Sequential edits to a 72-residue minibinder against a bacterial sensory transduction regulator

The binder covers a mixed surface on its target, where the exposed face of several strands meets a helix and two neighboring loops. Nonpolar side chains line much of this surface, and acidic ones are scattered around them. The target is the bacterial sensory transduction regulator from Candidatus Hydrogenedentes bacterium ADurb.Bin101, and the sequence shown may be one domain of it. Structures and outcomes alike are in silico predictions, drawn from a model's view of the interface, and nothing here was measured.

Target sequence: MGILTEMVKGYFEANNWEYECSPTEEGLFLAGIEAENTEFDVVIHADDDINQITCFCIHQDTVPEEKLNDVAEYMTRVNFSNVFVAYDMDFDDGEIRMRASMNLADMKPTPDMLDTLIQNTLSLADIYYPGLIAVLEDESSPKEALDECLSKMGDMVDEDEE

Starting binder sequence: MREFKMKAFSDERRQRILRKFAKLEARFLEAQMERIRQGDPDPDDNPEFRALMDELHEVHAHLFELDEEDAQ

Predicted structure:
């Protein structure tokens, strides 16, 4: 078991997160997490061969065929608005996830780096969730949905502070 | 104060997630086998190709087990 895999296991155990491992893919951890706005299936992939760790927050909702383009626009607008996480969507089944990864090259990871990766991915996925639902339910255009999420965050739309 | 609470994983969602990751792994293995096939006139005698084939068989067996569990 590699260093990244052991650290992810230690992180889950230290935080009392129950997790499951893939029976065939080493370093793939699964956990269910409830956040303020929604629930996620969280997948952590620790790849010790290339010293990379990826966090996926997989949404419970799936996108129906007729909404794929609108949701893709919303997701693209979200992705352009931040530098840490990215939405992904599987066009074949409508699965939506928020993804972030960290490649350490030759550096040793720290628990704080892992915590930041996981917490930021979860938090941003939860923050953008109401906009995703607004697009899915035809309540807002993709642009309006993003603007509303940014307004609720407060700091991201206030350019007067500087 | 950020609060995230553990939630029980439904068996259905766990199976779906594992299946998707296993399918991606199978596609990656198949692509590597095809790369060798294009560059090696005797791929069946290539140890790397045979190792990939053994891994692919294991992934396919896991996919079959996941399909059986979903049928229940």
């Amino acid at each position: 078991m590699g260093i990244l895999t052991e650290m992810v296991k230690g992180y889950f155990e230290a935080n009392n997160w129950e997790y499951e491992c893939s029976p065939t893919e080493e370093g793939l951890f699964l956990a269910g997490i409830e956040a303020e706005n929604t629930e996620f299936d969280v997948v952590i992939h620790a790849d010790d061969d290339i010293n990379q760790i990826t966090c996926f927050c997989i949404h419970q909702d799936t996108v129906p065929e007729e909404k794929l383009n609108d949701v893709a626009e919303y997701m693209t607008r979200v992705n352009f608005s931040n530098v840490f996480v990215a939405y992904d969507m599987d066009f074949d089944d409508g699965e939506i996830r928020m993804r972030a990864s960290m490649n350490l090259a030759d550096m040793k990871p720290t628990p704080d780096m892992l915590d930041t990766l996981i917490q930021n991915t979860l938090s941003l996925a939860d923050i953008y969730y109401p906009g995703l639902i607004a697009v899915l339910e035809d309540e807002s255009s993709p642009k309006e949905a993003l603007d509303e999420c940014l307004s609720k965050m407060g700091d991201m739309v206030d350019e007067d502070e500087e | 104060m950020r609060e995230f609470k553990m939630k029980a994983f439904s068996d259905e969602r766990r199976q779906r997630i594992l299946r998707k990751f296993a399918k991606l792994e199978a596609r990656f293995l198949e692509a590597q086998m095809e790369r060798i096939r294009q560059g090696d006139p005797d791929p069946d005698d290539n140890p790397e190709f045979r190792a990939l084939m053994d891994e692919l068989h294991e992934v396919h067996a896991h996919l079959f087990e996941l399909d059986e569990e979903d049928a229940q």

In the starting complex, the binder's N-terminal segment lay along the target's strands. Backbone hydrogen bonds joined binder Lys5 to target Glu34 and binder Lys7 to target Gly32. The binder's first helix crossed the strand face carrying Leu28, Leu30, Val43 and Ile58, and its second helix reached the target loop at Pro23 and Thr24. Each variant below was built on the best design up to that point, called the baseline.

The first variant was F4E/L18V. Binder Phe4, in the N-terminal loop, packed against target Ile33, Ala35, Gln119, Leu122 and Ser123, while Leu18, on the first helix, packed against Ser22 and Leu30. Predicted binding worsened, and the baseline was kept. Neither new side chain was placed with confidence, so the contacts explain little. A charged Glu probably suited the largely nonpolar site around Phe4 poorly, but the two edits were not separated.

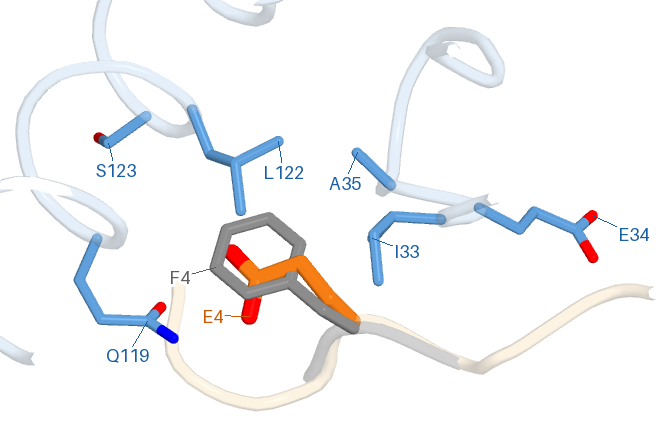
Close-up of F4E near target residues Ile33, Ala35, Gln119 and Leu122, with the old side chain in gray, the new one in orange and the target's residues in blue. Here and below, any dashes link polar atoms that lie close in one sampled model; the description keeps to bonds found in a majority of the models.

The next variant was M1S/H62Y. Met1 had no steady contact with the target. His62, on the second helix, packed on target Pro23 and Thr24 and hydrogen-bonded to Thr24. The predicted effect of M1S/H62Y on binding was favorable, and both edits entered the baseline. Tyr62 kept the packing but not the hydrogen bond, while binder Glu25 gained one to Thr24 and binder Met6 lost its packing on Ile33. The larger aromatic ring may suit Pro23, though the shared test leaves the credit open.

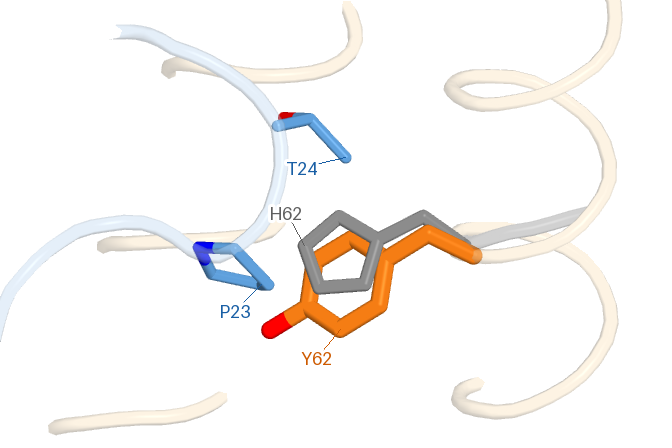
Close-up of H62Y with target residues Pro23 and Thr24.

L18I/F21Y changed two positions on the first helix. Leu18 now packed on target Ser22, Pro23 and Leu30, and Phe21 on Leu28, Val43 and Phe56. Carrying both edits, the binder was predicted to be weaker than the baseline, which stood. Neither new side chain had a well-defined position, so no contact accounts for the loss. One possibility is that the hydroxyl of Tyr21 was unwelcome among nonpolar neighbors.

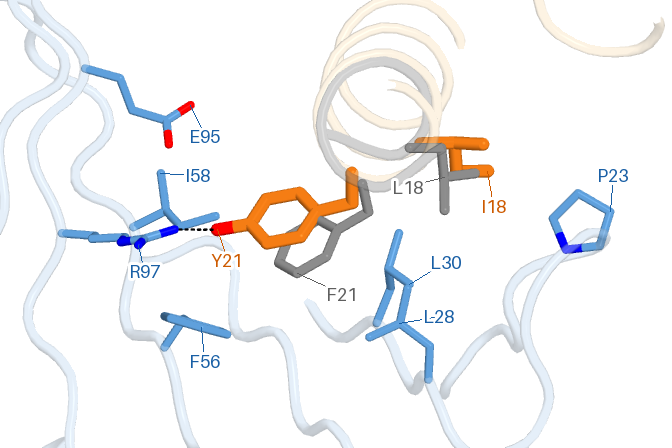
Close-up of F21Y and L18I with target residues Pro23, Leu28, Leu30 and Phe56.

In A22K, the edited residue sat on the first helix, where Ala22 made only marginal contact with target Thr24. Where this edit was made, the binder's predicted affinity slipped, and Ala22 was retained. Lys22 formed a salt bridge with target Glu25, but binder Glu25 lost both its hydrogen bond to Thr24 and its packing on target Glu25. The new charge pairing probably did not repay that disturbance.

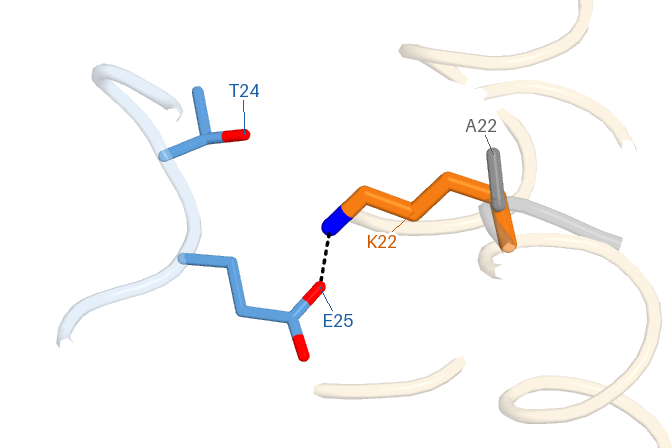
Close-up of A22K with target residues Thr24 and Glu25.

E25Q altered the same helix. Binder Glu25 hydrogen-bonded to target Thr24 and packed on Thr24 and Glu25, which placed two like charges close together. The effect of E25Q on predicted binding was favorable, and Gln25 joined the baseline. Gln25 kept the packing and the hydrogen bond to Thr24, and its side chain also hydrogen-bonded to the Thr24 backbone. The likely reason is that the neutral side chain removed the repulsion from target Glu25.

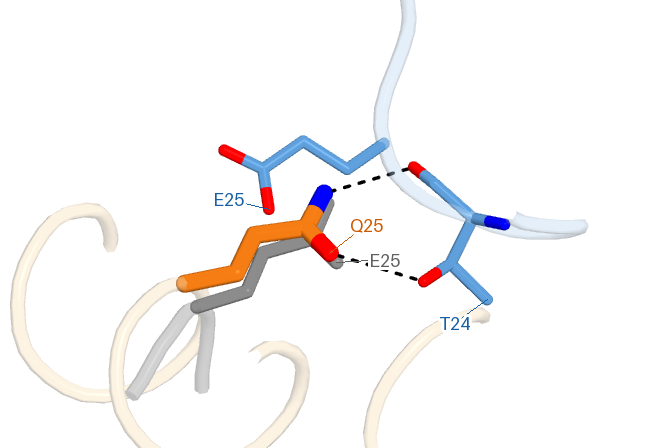
Close-up of E25Q with target residues Thr24 and Glu25.

F4Y returned to the N-terminal loop, where Phe4 still packed on target Ile33, Ala35, Gln119, Leu122 and Ser123. With this edit, the complex was predicted to hold as before, and the baseline did not change. Tyr4 packed on Ile33, Ala35 and Leu122 but no longer on Gln119 or Ser123. Nearby, packing on target Leu30 passed from binder Leu18 to Arg14. The aromatic ring probably preserved most of what Phe4 supplied.

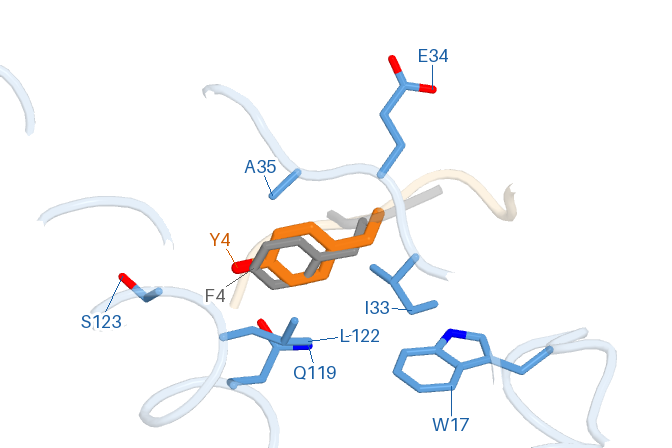
Close-up of F4Y with target residues Ile33, Ala35, Gln119, Leu122 and Ser123.

K5R tested a loop residue whose contact with the target was a hydrogen bond between the backbones of binder Lys5 and target Glu34. Predicted binding held steady, and Lys5 was kept. Arg5 made the same backbone hydrogen bond, although binder Arg16 lost its salt bridge with target Glu95. The exchange probably mattered little because it kept the positive charge and the contact did not depend on the side chain.

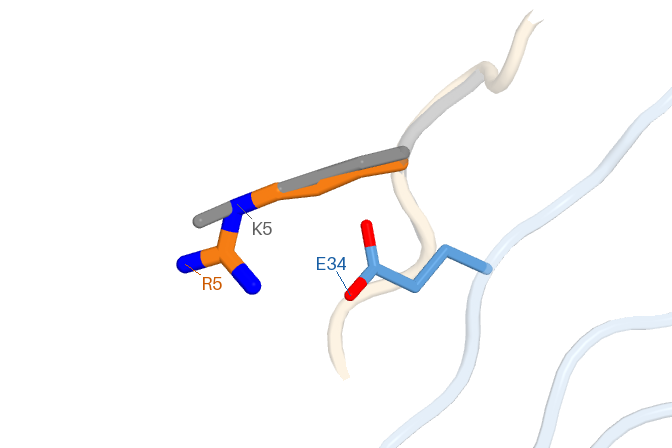
Close-up of K5R with target residue Glu34.

K20A removed a long, charged side chain from the first helix. Lys20 formed salt bridges with target Asp90, Asp93 and Glu95 and packed on Glu95. The predicted effect on binding was detrimental, and Lys20 remained in the baseline. Ala20 had no steady contact with the target. The loss most likely reflects the acidic cluster being left without its positive partner.

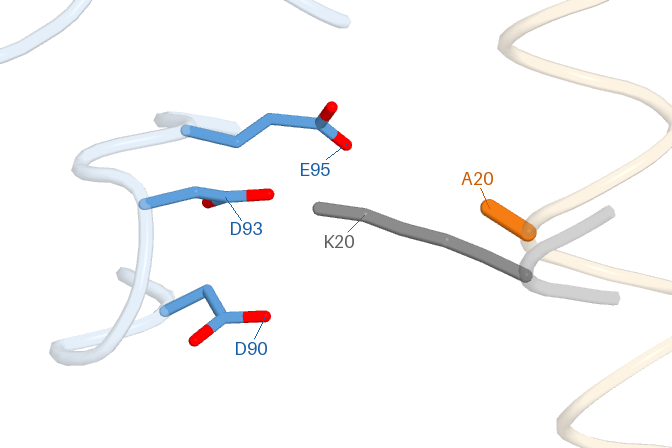
Close-up of K20A with target residues Asp90, Asp93 and Glu95.

R2T changed a residue near the binder's N-terminus. Arg2 only grazed target Gln119 and Ser123. Carrying R2T, the binder was predicted to be no different from the baseline, and Arg2 was retained. Thr2 grazed the same two residues. With so little contact on either side of the exchange, a neutral result is unsurprising.

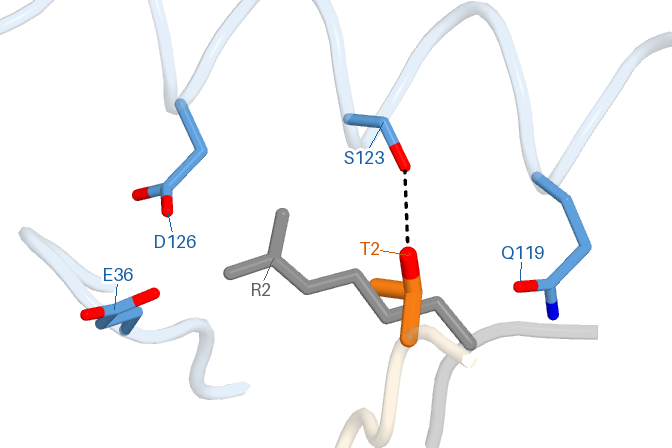
Close-up of R2T with target residues Glu36, Gln119, Ser123 and Asp126.

F4K/K20N altered two established contacts at once. Phe4 packed on target Ile33, Ala35, Gln119, Leu122 and Ser123, and Lys20 had its salt bridges with Asp90, Asp93 and Glu95. Predicted affinity fell sharply, and neither edit was adopted. Lys4 made only slight contact with Gln119, and Asn20 little more than brushed Glu95. Binder Arg13 also lost its hydrogen bond to the His59 backbone, and Arg16 its salt bridge with Glu95. Loss of the charge at position 20 probably contributed, as with K20A, but the share due to Lys4 cannot be isolated.

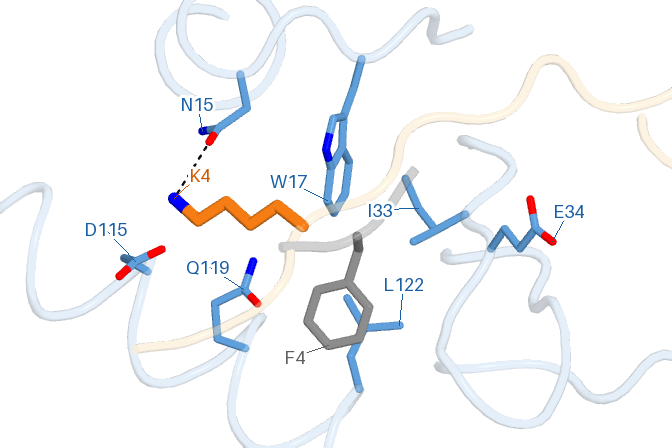
Close-up of F4K with target residues Ile33, Glu34, Gln119 and Leu122.

F4W/F21L exchanged two aromatic residues. Phe4 had the packing already described, and Phe21 packed on target Leu28, Val43 and Phe56. The predicted effect on binding was unfavorable, so both Phe residues stayed. Trp4 retained the packing on Ile33, Ala35, Gln119 and Leu122 and added a hydrogen bond to Gln119. Leu21 still met Leu28 and Val43 but lost Phe56, perhaps because it is smaller and lacks an aromatic ring. The pair does not show which edit was costly.

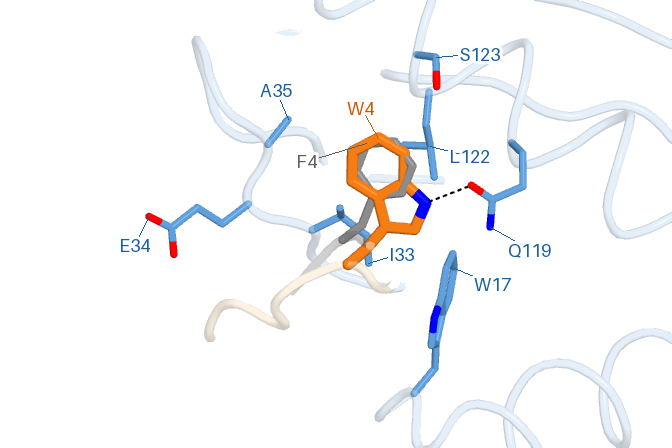
Close-up of F4W with target residues Ile33, Ala35, Gln119, Leu122 and Ser123.

R16D/V59F touched both helices. Arg16 formed a salt bridge with target Glu95, and Val59, on the second helix, had marginal contact with Thr24. With both edits the complex was predicted to weaken, and the baseline was left alone. Asp16 made no steady contact, whereas Phe59 packed on target Glu25. Binder Arg13 lost its contacts with Gln60, and Ile17 its packing on Ile58. An acidic residue at position 16 would be expected to sit poorly near Glu95, though Phe59 may share the blame.

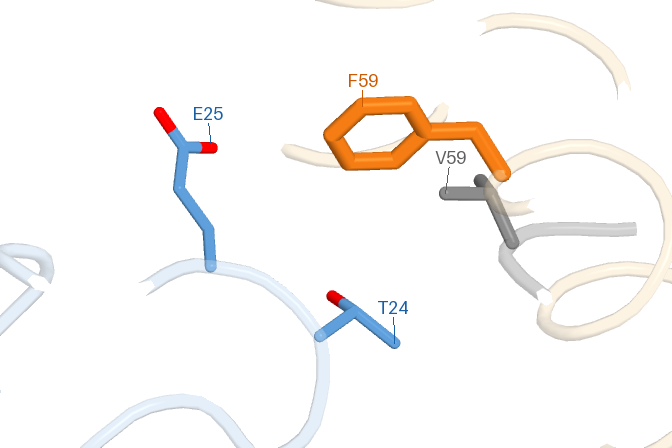
Close-up of V59F with target residues Thr24 and Glu25.

M6T/R14Y paired a loop edit with one on the first helix. Met6 packed on target Trp17 and Glu18, and Arg14 formed a salt bridge with Glu20. Predicted binding worsened, and neither edit was kept. Thr6 packed only on Trp17. Tyr14 packed on Glu20, Leu30 and Ala31, and its side chain hydrogen-bonded to the Gly32 backbone, while binder Phe9 lost its packing on Leu30 and Ala31. Tyr14 probably took over surface that Phe9 had used, but the two edits remain entangled.

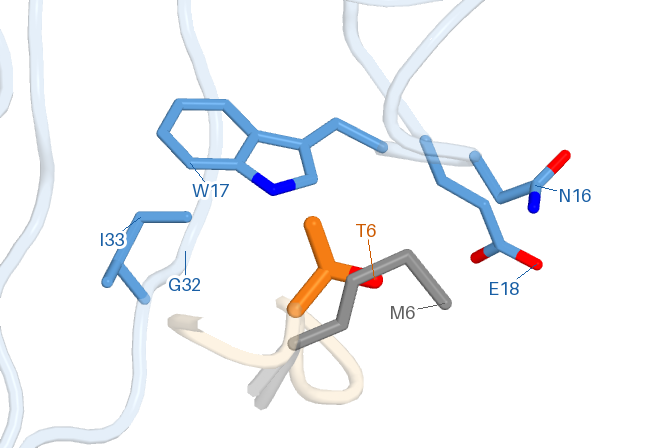
Close-up of M6T with target residues Trp17, Glu18 and Ile33.

L18Y was made alone on the first helix, where Leu18 packed on target Ser22 and Leu30. The effect of L18Y on predicted binding was neutral, and Leu18 was retained. Tyr18 packed on Ser22, Pro23 and Leu30 and hydrogen-bonded to Glu20. These added contacts do not explain the absence of a gain, but the site evidently had room for an aromatic ring.

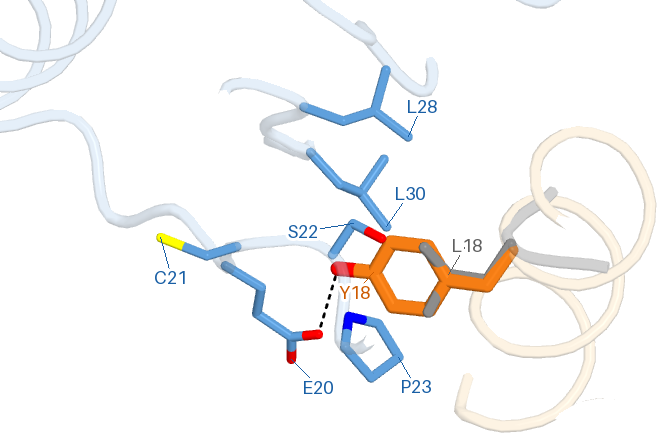
Close-up of L18Y with target residues Glu20, Ser22, Pro23 and Leu30.

F9V shortened a side chain in the N-terminal segment. Phe9 packed on target Leu30, Ala31, Gly32 and Asp41. Carrying F9V, the binder was predicted to be stronger than the baseline, and Val9 was carried forward. Val9 packed only on Ala31. Binder Arg14 gained packing on Leu30 and Arg13 on Asp41, whereas Arg16 lost its salt bridge with Glu95. The contacts do not readily explain the gain, though a smaller side chain may have relieved crowding.

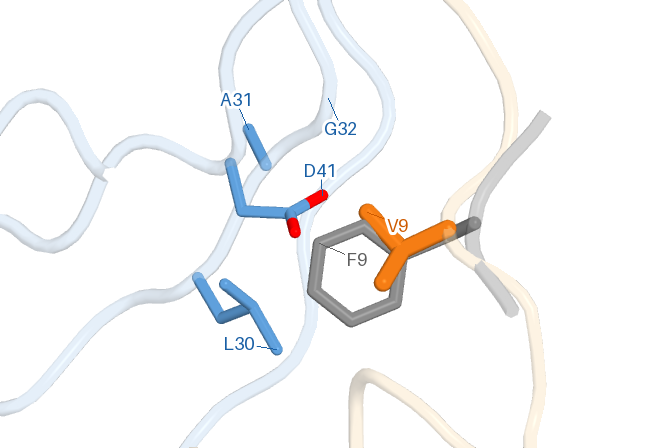
Close-up of F9V with target residues Leu30, Ala31, Gly32 and Asp41.

R14N/K20H changed two basic residues on the first helix. Arg14 packed on target Glu20 and Leu30 and formed a salt bridge with Glu20, and Lys20 still engaged Asp90, Asp93 and Glu95. Where these edits were made, predicted affinity dropped heavily, and the baseline was unchanged. Asn14 hydrogen-bonded to Glu20 and kept the packing on Leu30, but His20 had only faint contact with Arg97. Losing the salt bridges of Lys20 is the likelier main cause, given K20A, although Asn14 was never tested alone.

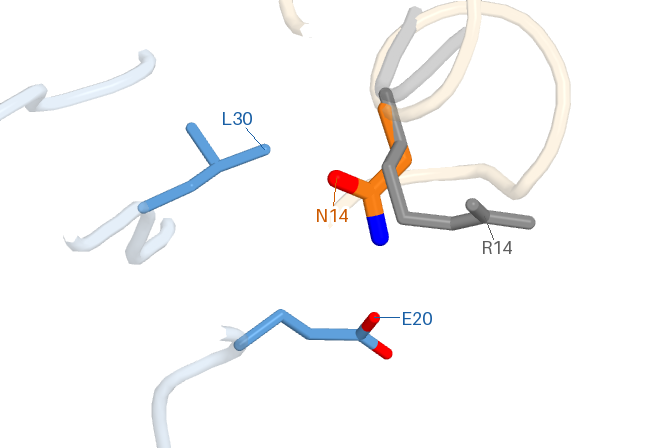
Close-up of R14N with target residues Glu20 and Leu30.

E58L/Y62S altered the second helix. Glu58 lay at the fringe of target Thr24, and Tyr62 packed on Pro23 and Thr24. The complex was predicted to weaken, and both residues were restored. Leu58 stayed at the fringe of Thr24, and Ser62 made only slight contact with Pro23 and Thr24. The small Ser probably could not replace the packing of the Tyr ring, though a cost from Leu58 cannot be excluded.

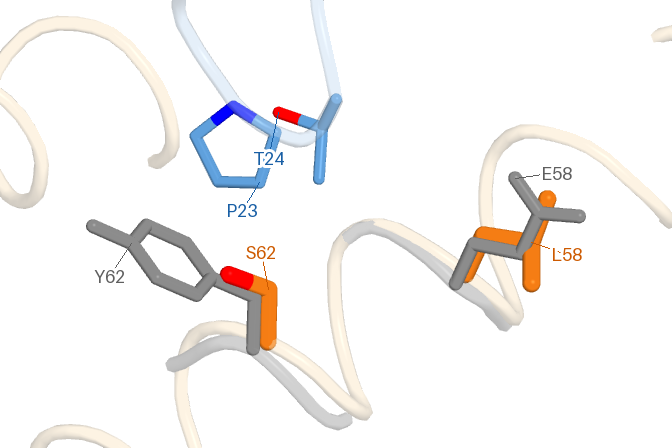
Close-up of Y62S and E58L with target residues Pro23 and Thr24.

M6Y/K7F changed neighbors in the N-terminal loop. Met6 packed on target Trp17 and Glu18. Lys7 shared a backbone hydrogen bond with Gly32, packed on Glu34 and Glu39, and formed a salt bridge with Glu39. Predicted binding worsened, and the baseline kept Met6 and Lys7. Tyr6 packed on Asn15, Trp17 and Ile33. Phe7 kept the backbone hydrogen bond and packed on Gly32, Ile33, Glu34 and Glu39, but could not form the salt bridge. That lost charge pairing may have outweighed the broader packing, although the edits were not separated.

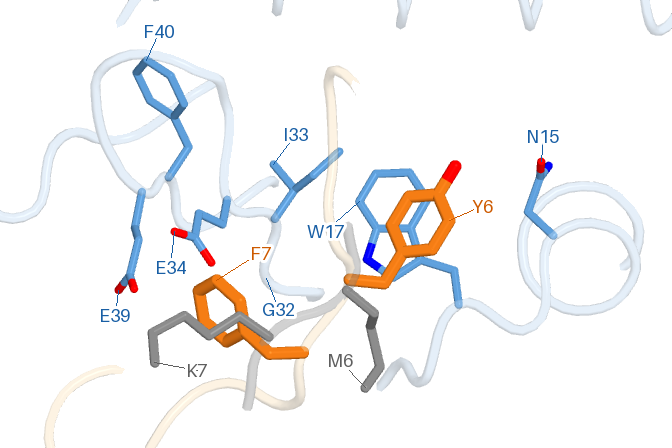
Close-up of K7F and M6Y with target residues Trp17, Gly32, Ile33, Glu34 and Glu39.

L18F/L24R edited the first helix twice. Leu18 packed only on target Ser22 in the current baseline, and Leu24 had no steady contact. The effect on predicted binding was favorable, and both edits were carried forward. Phe18 packed on Glu20, Cys21, Ser22, Pro23, Leu28 and Leu30, and Arg24 formed a salt bridge with target Glu25, while binder Val9 lost its packing on Ala31. The larger aromatic side chain and the new opposite-charge pair are both plausible contributors, and the test does not divide the credit.

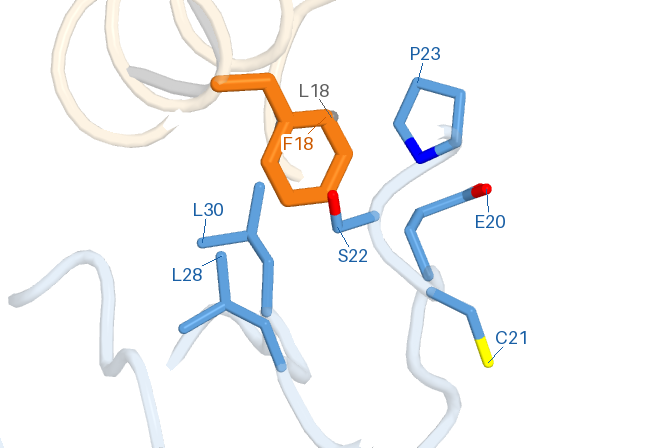
Close-up of L18F with target residues Glu20, Ser22, Pro23, Leu28 and Leu30.

This last variant was the overall best, and it was predicted to bind far better than the starting design. It carried M1S, F9V, L18F, L24R, E25Q and H62Y. In its modelled complex, binder Arg2 also formed salt bridges with target Glu36 and Asp126, contacts absent when R2T was tried.

Final binder sequence: SREFKMKAVSDERRQRIFRKFAKRQARFLEAQMERIRQGDPDPDDNPEFRALMDELHEVHAYLFELDEEDAQ

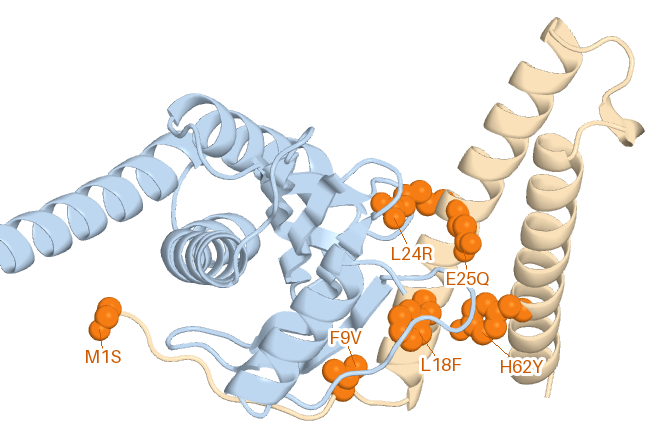
The whole final complex, with the target in pale blue, the binder in pale orange and the side chains that differ from the start as orange spheres.

Taken together, the predictions favor a binder that fills this target's nonpolar surface with well-sized side chains and meets its acidic residues with positive charge. The clearest requirement was Lys20, which faces Asp90, Asp93 and Glu95. Ala alone weakened predicted binding there, and variants with Asn or His, each paired with another edit, fared much worse.

At position 4, the predictions favor Phe or Tyr against Ile33, Ala35 and Leu122. Glu, Lys and Trp appeared only in losing pairs, so the case against each is less certain. Phe21 is also best kept for Leu28, Val43 and Phe56, with the same caution, since Tyr and Leu were tested only in company. Position 18 accepted Tyr and did well with Phe, whereas Val and Ile featured in losing pairs. A large aromatic side chain therefore seems suitable there, although Phe18 arrived together with Arg24.

Around target Thr24 and Glu25, the predictions favor neutral Gln25 over Glu25, and Tyr62 for packing on Pro23, though Tyr62 was never tested alone. Positive charge near target Glu25 depends on its placement: Arg24 belonged to a winning pair, but Lys22 alone was unfavorable. At position 9, Val was preferred to the bulkier Phe. Positions 2 and 5 tolerated the single exchanges tried, Thr and Arg respectively.

The main things to avoid are removing the positive charge at position 20, placing an acidic side chain beside the target's own acids, and assuming that more contacts mean stronger predicted binding. F9V improved the prediction with less packing of its own, and L18Y added contacts without any predicted gain.